Mutating a nanobody against the transcriptional repressor NrdR

The nanobody covered a largely helical face of the bacterial repressor NrdR, where a hydrophobic patch lay among lysines and arginines. All structures and changes in binding described here came from computation, not experiment.

Target sequence: MGGACEYEFELKNMRCPYCGNENSTVLESRSTGDSGEVRRRRECLKCKKRFTTYEKVGNIDLKVEKRSGELEEFSRDKLERGIQKACWKRGISEEEIESVVDEIEMKLLNRKSTTVKSTDIGKLVLTRLRKIDGVAYLRFASVYLDVDNLRDFKAVMEELEIKKAN

Starting nanobody: QVKLEESGGGLVQAGGSLRLSCAASGSVFMGAVGGWFRQAPGKEREFVADIYKISQETYYADSVKGRFTIYRDNYKNTVYLQMNSLKPEDTAVYYCNAFTFADFSEYWGQGTQVTVSS

Computed backbone of the complex, before any changes:
Amino acid sequence: MGGACEYEFELKNMRCPYCGNENSTVLESRSTGDSGEVRRRRECLKCKKRFTTYEKVGNIDLKVEKRSGELEEFSRDKLERGIQKACWKRGISEEEIESVVDEIEMKLLNRKSTTVKSTDIGKLVLTRLRKIDGVAYLRFASVYLDVDNLRDFKAVMEELEIKKAN
Amino acid sequence: QVKLEESGGGLVQAGGSLRLSCAASGSVFMGAVGGWFRQAPGKEREFVADIYKISQETYYADSVKGRFTIYRDNYKNTVYLQMNSLKPEDTAVYYCNAFTFADFSEYWGQGTQVTVSS
Repeated sequence: MGGACEYEFELKNMRCPYCGNENSTVLESRSTGDSGEVRRRRECLKCKKRFTTYEKVGNIDLKVEKRSGELEEFSRDKLERGIQKACWKRGISEEEIESVVDEIEMKLLNRKSTTVKSTDIGKLVLTRLRKIDGVAYLRFASVYLDVDNLRDFKAVMEELEIKKAN
Repeated sequence: QVKLEESGGGLVQAGGSLRLSCAASGSVFMGAVGGWFRQAPGKEREFVADIYKISQETYYADSVKGRFTIYRDNYKNTVYLQMNSLKPEDTAVYYCNAFTFADFSEYWGQGTQVTVSS
């Protein structure tokens, strides 16, 4: 029952950095910071040396359908880097960027499907950037100039003009 | 699949010039942001320059500002790095980088060696 799942989980457990043994016991666990990481103090069952490991939520279980039709795993780091590139030298803080990434990731996690189109992610990003910075919005909207969807480009440019007039 | 092909590297005397080129293979465009990074032996890869397609803004690392110029030719789907007043410290493998916001894809070339002799 629970023991079988834990044995399989322990077979892929943390490798001791001193001797390579894959089995260790947890001596202590504590939450660290606001990142949601869990710090664990471990003792290797083979060499008895102690080491510290950190656990955090990994990639969400979501596939992204690229415009080519290819599927790849969703990567928070790729999303964050894309937003960082759009916001480069615009005076937008790392904390604000991280907040946007968190909001988008939360929306993606709450979808019923385990697959999402890259264009749908792009629309979520454009929605947030429009409220944050017009130049970052325009930089990101450039994605529509790199594809064969001229209707999406016209819609994005129209929205940018409306936002500036308001 | 997107492939980036760098060219233009080689050996050059200090004070000399080189122009690096990076083209996307096939019908795939270079992307919304094109750029260059470099890595010297034993060092971490570092940013050199990038250029944004729409705004045409360019950004440079402080170590190359005023000596290097990045530009793109959207007709040829190619990004260039003109390197002038080269120094031995510029010796590195130079990597082309392209980023597209469409699917948050980042692409890297295999690198081209630039060696600046004193």

Residues are numbered sequentially along each chain, without an antibody numbering scheme. At the start, the nanobody's CDR3 laid Phe99, Phe101 and Phe104 against the target's helices around Gly82, while CDR2 met the target's Trp88, Lys89 and Arg139. Each variant was compared with its parent, the best design up to that point.

Variant 1. Gly31Ile in CDR1 and Glu57Ser in CDR2 left the modelled likelihood of binding about the same. Position 31 made no lasting contact with either side chain. Glu57 had formed a salt bridge with the target's Arg139, which the short, neutral serine only grazed, so that bridge appeared dispensable in this setting. The starting design remained the parent.

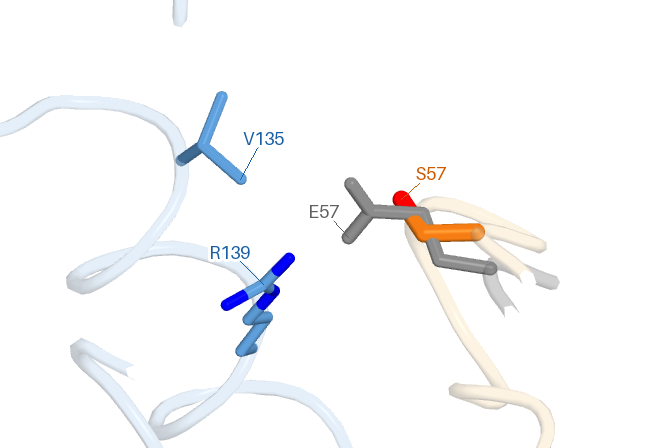
Glu57Ser near the target's Val135 and Arg139, with the old side chain in gray, the new one in orange and target residues in blue. Dashes in these pictures mark polar contacts in a single prediction; some don't hold up in repeat predictions, and the text doesn't count them.

Variant 2. With Tyr52Arg in CDR2 and Thr100Glu and Phe104Trp in CDR3, the nanobody was more likely to bind, by the model. Phe104 had packed against the target's Lys78, Leu79, Gly82, Ile121 and Phe140. The larger tryptophan kept these contacts, reached Val125 and made backbone hydrogen bonds to Lys66 and Lys78, plausibly filling the patch better. Arg52 retained the tyrosine's contacts, despite bringing positive charge near the target's Arg139, and Glu100, like the threonine, only brushed the target's Val143.

The pose also shifted, giving the nanobody's Asp50 and Glu57 salt bridges to the target's Lys85 and Lys89, respectively. No mutation could be credited alone, and all three were carried forward.

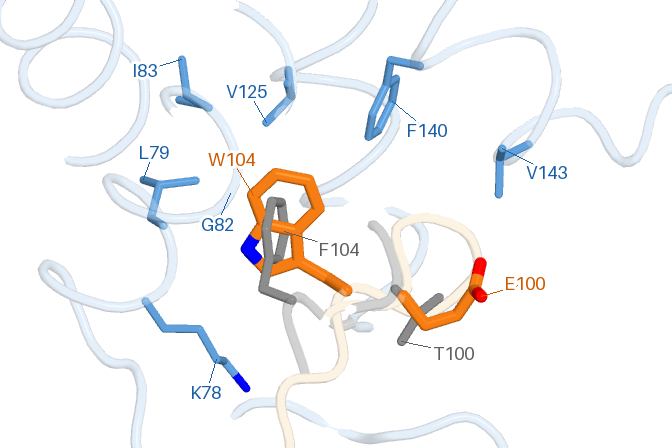
Phe104Trp and Thr100Glu, with the target's Leu79, Gly82, Val125, Phe140 and Val143.

Variant 3. Val33Asn in CDR1, Asp50Lys in CDR2 and Ala102Gly in CDR3 made binding far less likely in the model, which could not place the variant reliably. In the parent, Val33 packed on the target's Lys85 and Asp50 paired with its charge, while Ala102 barely reached the target. Putting a lysine beside Lys85 may have turned attraction into repulsion, although the other mutations could have contributed. The parent was kept.

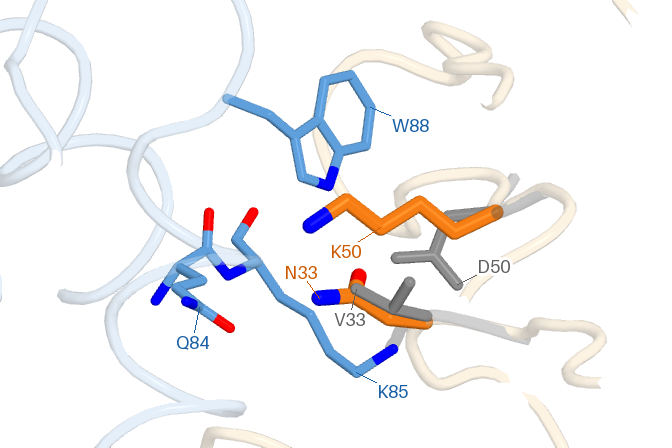
Asp50Lys and Val33Asn laid onto the parent's pose, near the target's Gln84, Lys85 and Trp88.

Variant 4. The model rated Glu57Met, Phe99Ile and Asp103Gly together as far less likely to bind, and found no dependable pose. Glu57 had bridged to the target's Lys89 and Arg139, and Phe99 had covered its Gly82 and Lys85. In CDR3, Asp103 had formed a salt bridge with the target's Arg67 and hydrogen bonds with Lys66, Arg67 and Ser118. Removing acids and an aromatic ring probably cost both charge pairing and packing. None was retained.

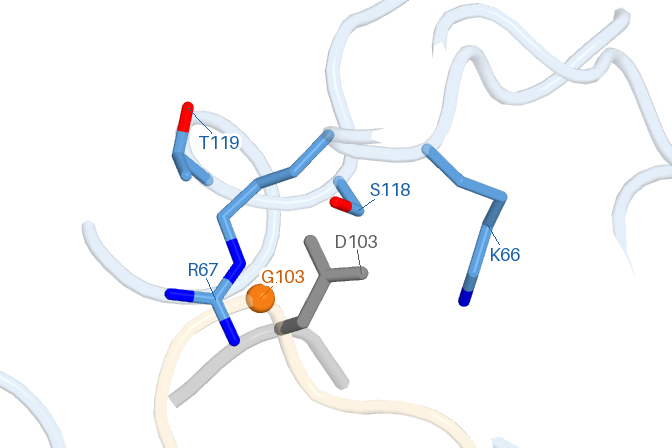
Asp103Gly laid onto the parent's pose, beside the target's Lys66, Arg67, Ser118 and Thr119.

Variant 5. Tyr59Leu in CDR2 and Ala102Gln in CDR3 raised the predicted likelihood of binding. Leu59 packed on the target's Trp88 and Lys89, as the tyrosine had. Where Ala102 had only skimmed the surface, the longer glutamine hydrogen-bonded to the backbone of the target's Leu145 and packed against Leu145 and Asp146. The nanobody's Phe101 also gained contact with the target's Tyr144. Glutamine's reach offered the likelier explanation, though it was not tested alone. This variant became the parent.

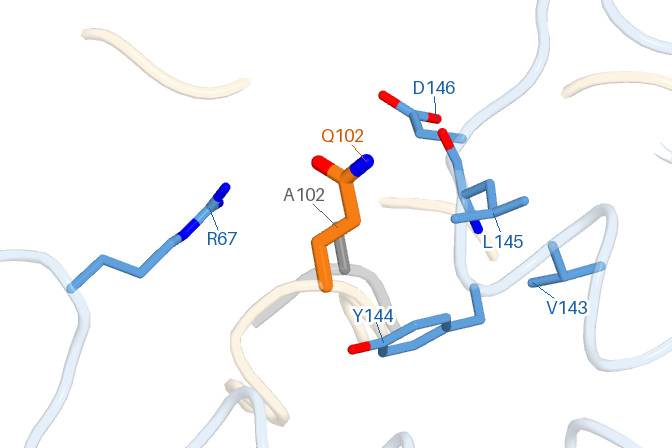
Ala102Gln among the target's Arg67, Val143, Tyr144, Leu145 and Asp146.

Variant 6. A nanobody carrying Leu59Asp, Phe101Ile and Asp103Val was far less likely to bind, by the model, and its placement was uncertain. Phe101 had spanned the target's Gly82, Lys85, Ala86, Phe140, Val143 and Tyr144, a surface that the smaller, branched isoleucine might cover poorly. Valine could not replace the side-chain bonds of Asp103 to the target's Arg67 and Ser118, and aspartate removed Leu59's nonpolar surface beside the target's Trp88. The parent stood.

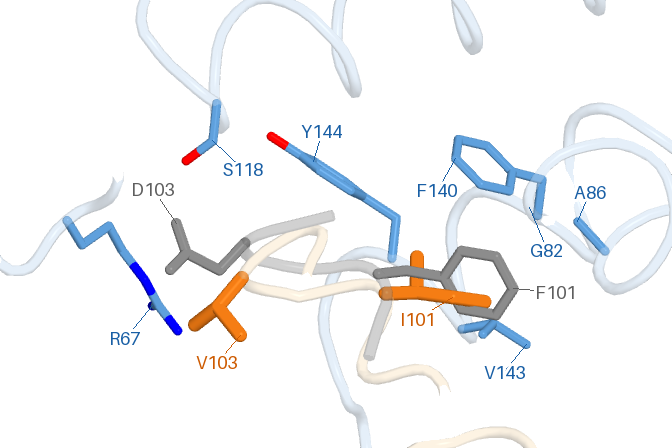
Phe101Ile and Asp103Val laid onto the parent's pose, with the target's Arg67, Ser118, Phe140, Val143 and Tyr144.

Variant 7. Combining Leu59Tyr, Phe99Tyr and Trp104Phe sharply lowered the modelled likelihood of binding. Tyr59 kept the leucine's contacts. Tyr99 added hydrogen bonds to the backbone of the target's Lys78 and Gly82, whereas Phe104 stayed in the hydrophobic patch but lost the tryptophan's contacts with Lys66, Gly82 and Ile83. Elsewhere, the nanobody's Phe101 came away from the target's Ala86 and Tyr144. A poorer CDR3 fit may have outweighed the new bonds, though the contacts did not fully explain so large a drop. The variant was discarded.

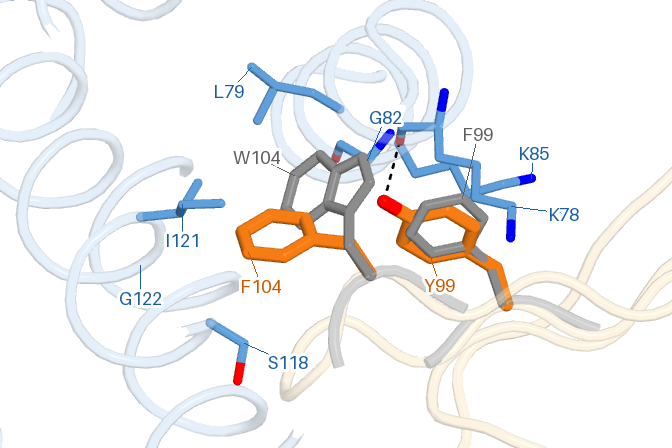
Trp104Phe and Phe99Tyr, with the parent laid onto the new pose, near the target's Lys78, Leu79, Gly82, Lys85 and Ile121.

Variant 8. After Asp50Glu, Thr58Ser and Asp103Ser, the model judged binding far less likely and gave no trustworthy pose. The two CDR2 mutations were conservative: Asp50 had paired with the target's Lys85, and Thr58 had made a backbone hydrogen bond to its Lys89. Serine at 103 removed the charge facing the target's Arg67, making it a reasonable suspect, though glutamate's extra length might also have mattered. The parent was unchanged.

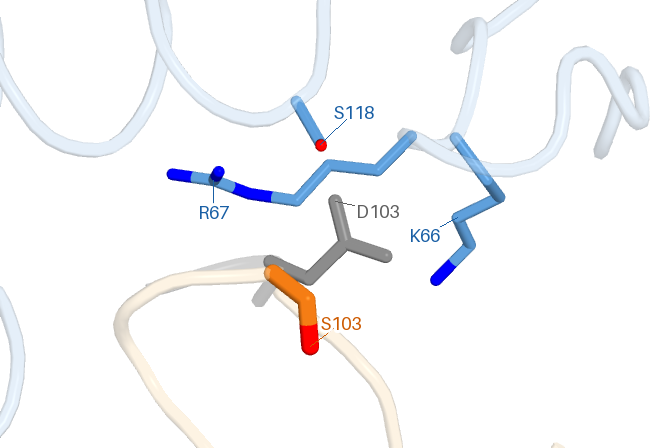
Asp103Ser beside the target's Lys66, Arg67 and Ser118.

Variant 9. Glu100Val and Ser105Gly, both in CDR3, gave a design far less likely to bind, by the model, with no well-defined position on the target. Glu100 had sat near the like charge of the target's Asp146, so its contacts offered no reason to miss it. Ser105 had hydrogen-bonded to the target's Lys66, and glycine may have both removed that bond and loosened the loop. Neither mutation was kept.

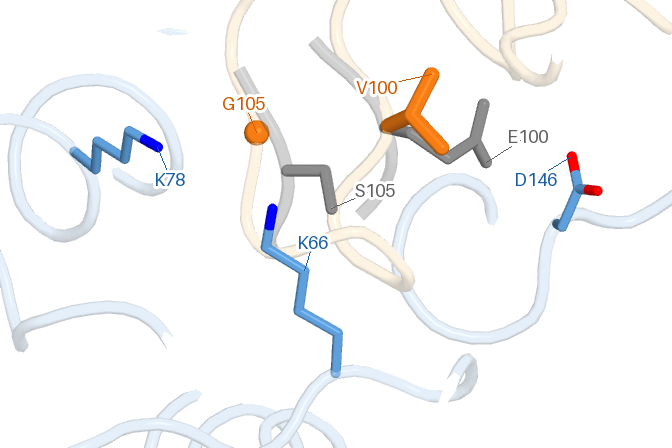
Ser105Gly and Glu100Val, with the target's Lys66, Lys78 and Asp146.

Variant 10. Met30Ser in CDR1, with Ile54Lys and Leu59Tyr in CDR2, made the nanobody more likely to bind in the model. Ile54 had hardly touched the target's Val147 and Asp148, but lysine formed salt bridges with Asp146 and Asp148, an acidic stretch at the edge of this basic site. Position 30 stayed clear of the target, and Tyr59 only grazed its Trp88, giving up the leucine's packing. Meanwhile, the nanobody's Glu100 gained a salt bridge to the target's Arg67. The new charge pairing was the most plausible cause, and all three mutations entered the parent.

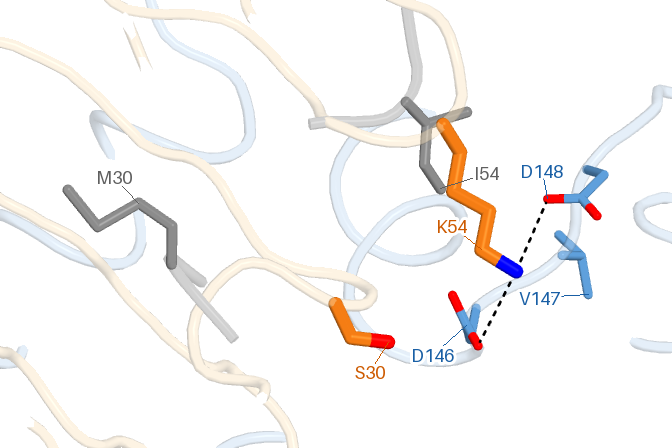
Ile54Lys and Met30Ser, with the target's Asp146, Val147 and Asp148.

Variant 11. Predicted binding became far less likely with Asp50Gly, Tyr59Met and Gln102Asp, and no convincing pose emerged. Asp50 and Tyr59 had only lightly touched the target in this parent, whereas Gln102 had hydrogen-bonded to the backbone of the target's Tyr144. Aspartate is shorter, lacks the amide donor and would bring negative charge near the target's Asp146. Glycine at 50 might also have destabilized the nanobody. The parent was retained.

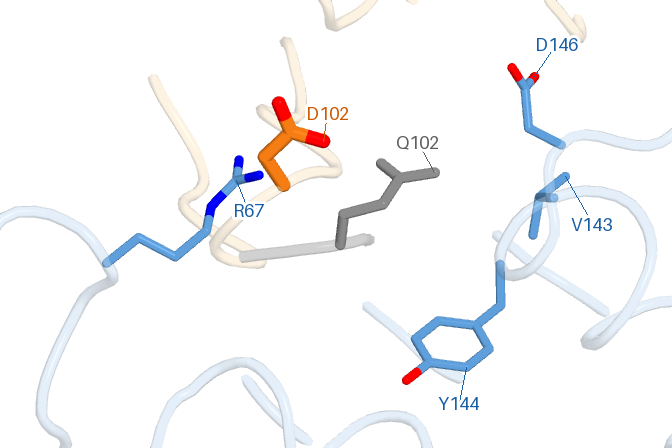
Gln102Asp laid onto the parent's pose, near the target's Arg67, Val143, Tyr144 and Asp146.

Variant 12. Ala32Asn and Gly34Met in CDR1, with Lys53Pro in CDR2, made little difference to the modelled likelihood of binding. None of the original residues had held a steady contact, and of the replacements only Pro53 brushed the target, at Val143. Gains around the target's Lys89 may have offset losses at its Lys85 and Ala86. The mutations were not carried forward.

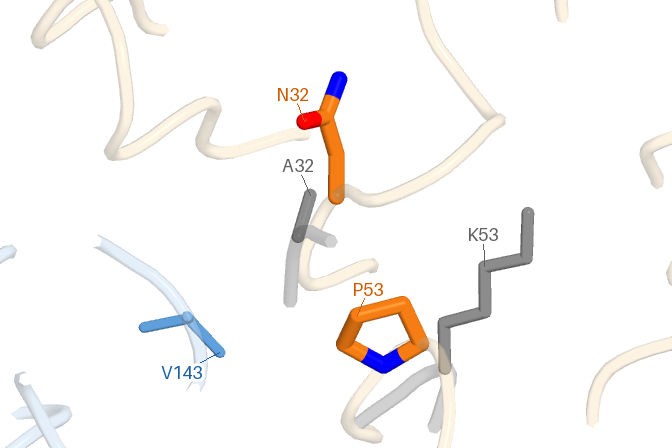
Ala32Asn and Lys53Pro, with the target's Val143.

Variant 13. By the model, Phe29Ser, Gly31Ile and Lys53Pro left the nanobody about as likely to bind as its parent. All three positions had been out of steady contact. Ser29 remained so, Ile31 skimmed the target's Val143 and Asp146, and Pro53 again grazed Val143. Such glancing contacts apparently added little, and the parent stayed.

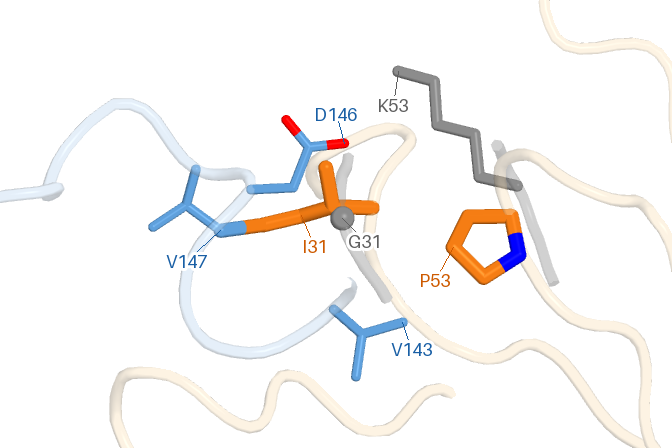
Gly31Ile and Lys53Pro near the target's Val143, Asp146 and Val147.

Variant 14. Lys54Trp, Asp103Ser and Trp104Phe left the nanobody far less likely to bind, by the model, and without a reliable pose. They removed the charges that had paired with the target's Asp146, Asp148 and Arg67, and shrank the ring lying against its Leu79, Ile121 and Val125. Any of these losses could have mattered, and none of the mutations was adopted.

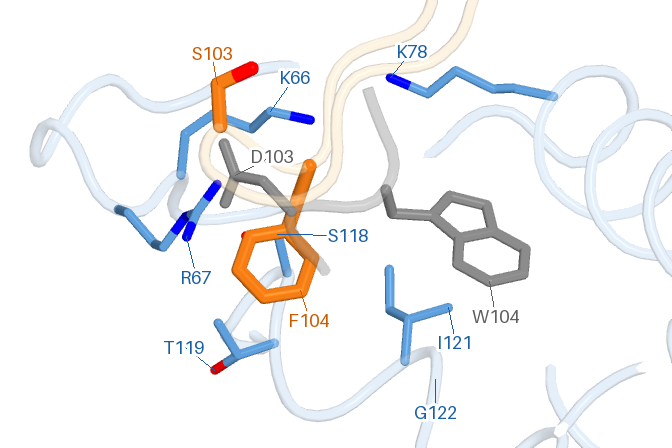
Trp104Phe and Asp103Ser laid onto the parent's pose, with the target's Lys66, Arg67, Lys78, Ser118 and Ile121.

Variant 15. Phe29Ser and Ala32Asn in CDR1 barely altered the predicted likelihood of binding. Neither position held the target before or after mutation. The nanobody's Val33 lost its packing on the target's Lys85, apparently at little cost. The parent was kept.

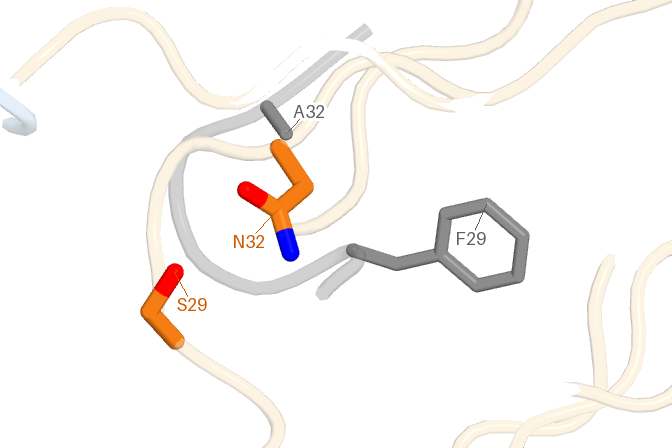
Ala32Asn and Phe29Ser, with no target residue close enough to be drawn.

The best design overall was variant 10, which differed from the start by Met30Ser, Tyr52Arg, Ile54Lys, Thr100Glu, Ala102Gln and Phe104Trp. By the model, it was far more likely to bind than the starting nanobody, although its interface was predicted with only moderate confidence.

Final nanobody: QVKLEESGGGLVQAGGSLRLSCAASGSVFSGAVGGWFRQAPGKEREFVADIRKKSQETYYADSVKGRFTIYRDNYKNTVYLQMNSLKPEDTAVYYCNAFEFQDWSEYWGQGTQVTVSS

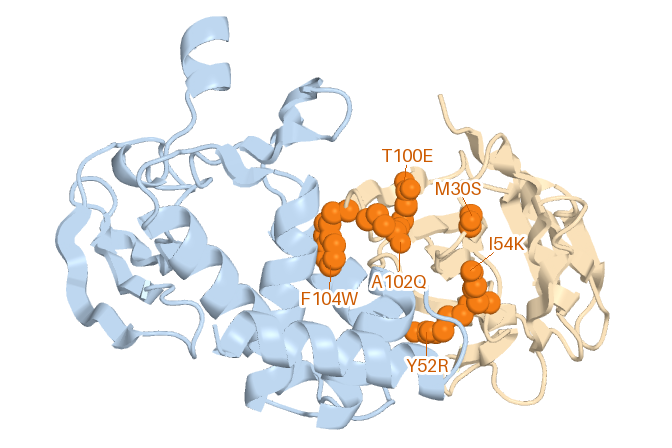
The final complex, with the target in pale blue, the nanobody in pale orange and side chains that differ from the start as orange spheres.

On this target, the predictions favored an aromatic CDR3 core: Phe99 and Phe101 over the helix bearing the target's Gly82, and Trp104 against its Leu79, Ile121, Val125 and Phe140. Around that core they favored matched charges, with the nanobody's Glu100 and Asp103 facing the target's Arg67, Glu106 facing Arg81, and Lys54 facing Asp146 and Asp148. Hydrogen-bonding side chains suited positions 102, where glutamine reached the target's backbone, and 105, where serine met its Lys66.

The predictions argued against replacing Asp103 or Asp50, shrinking the CDR3 aromatics, or placing like charges near the target's Lys85 or Asp146 through positions 50 and 102, though these changes were only tested in combinations. The mutations tried at nanobody positions 29, 31, 32, 34 and 53 were tolerated but brought no clear predicted benefit.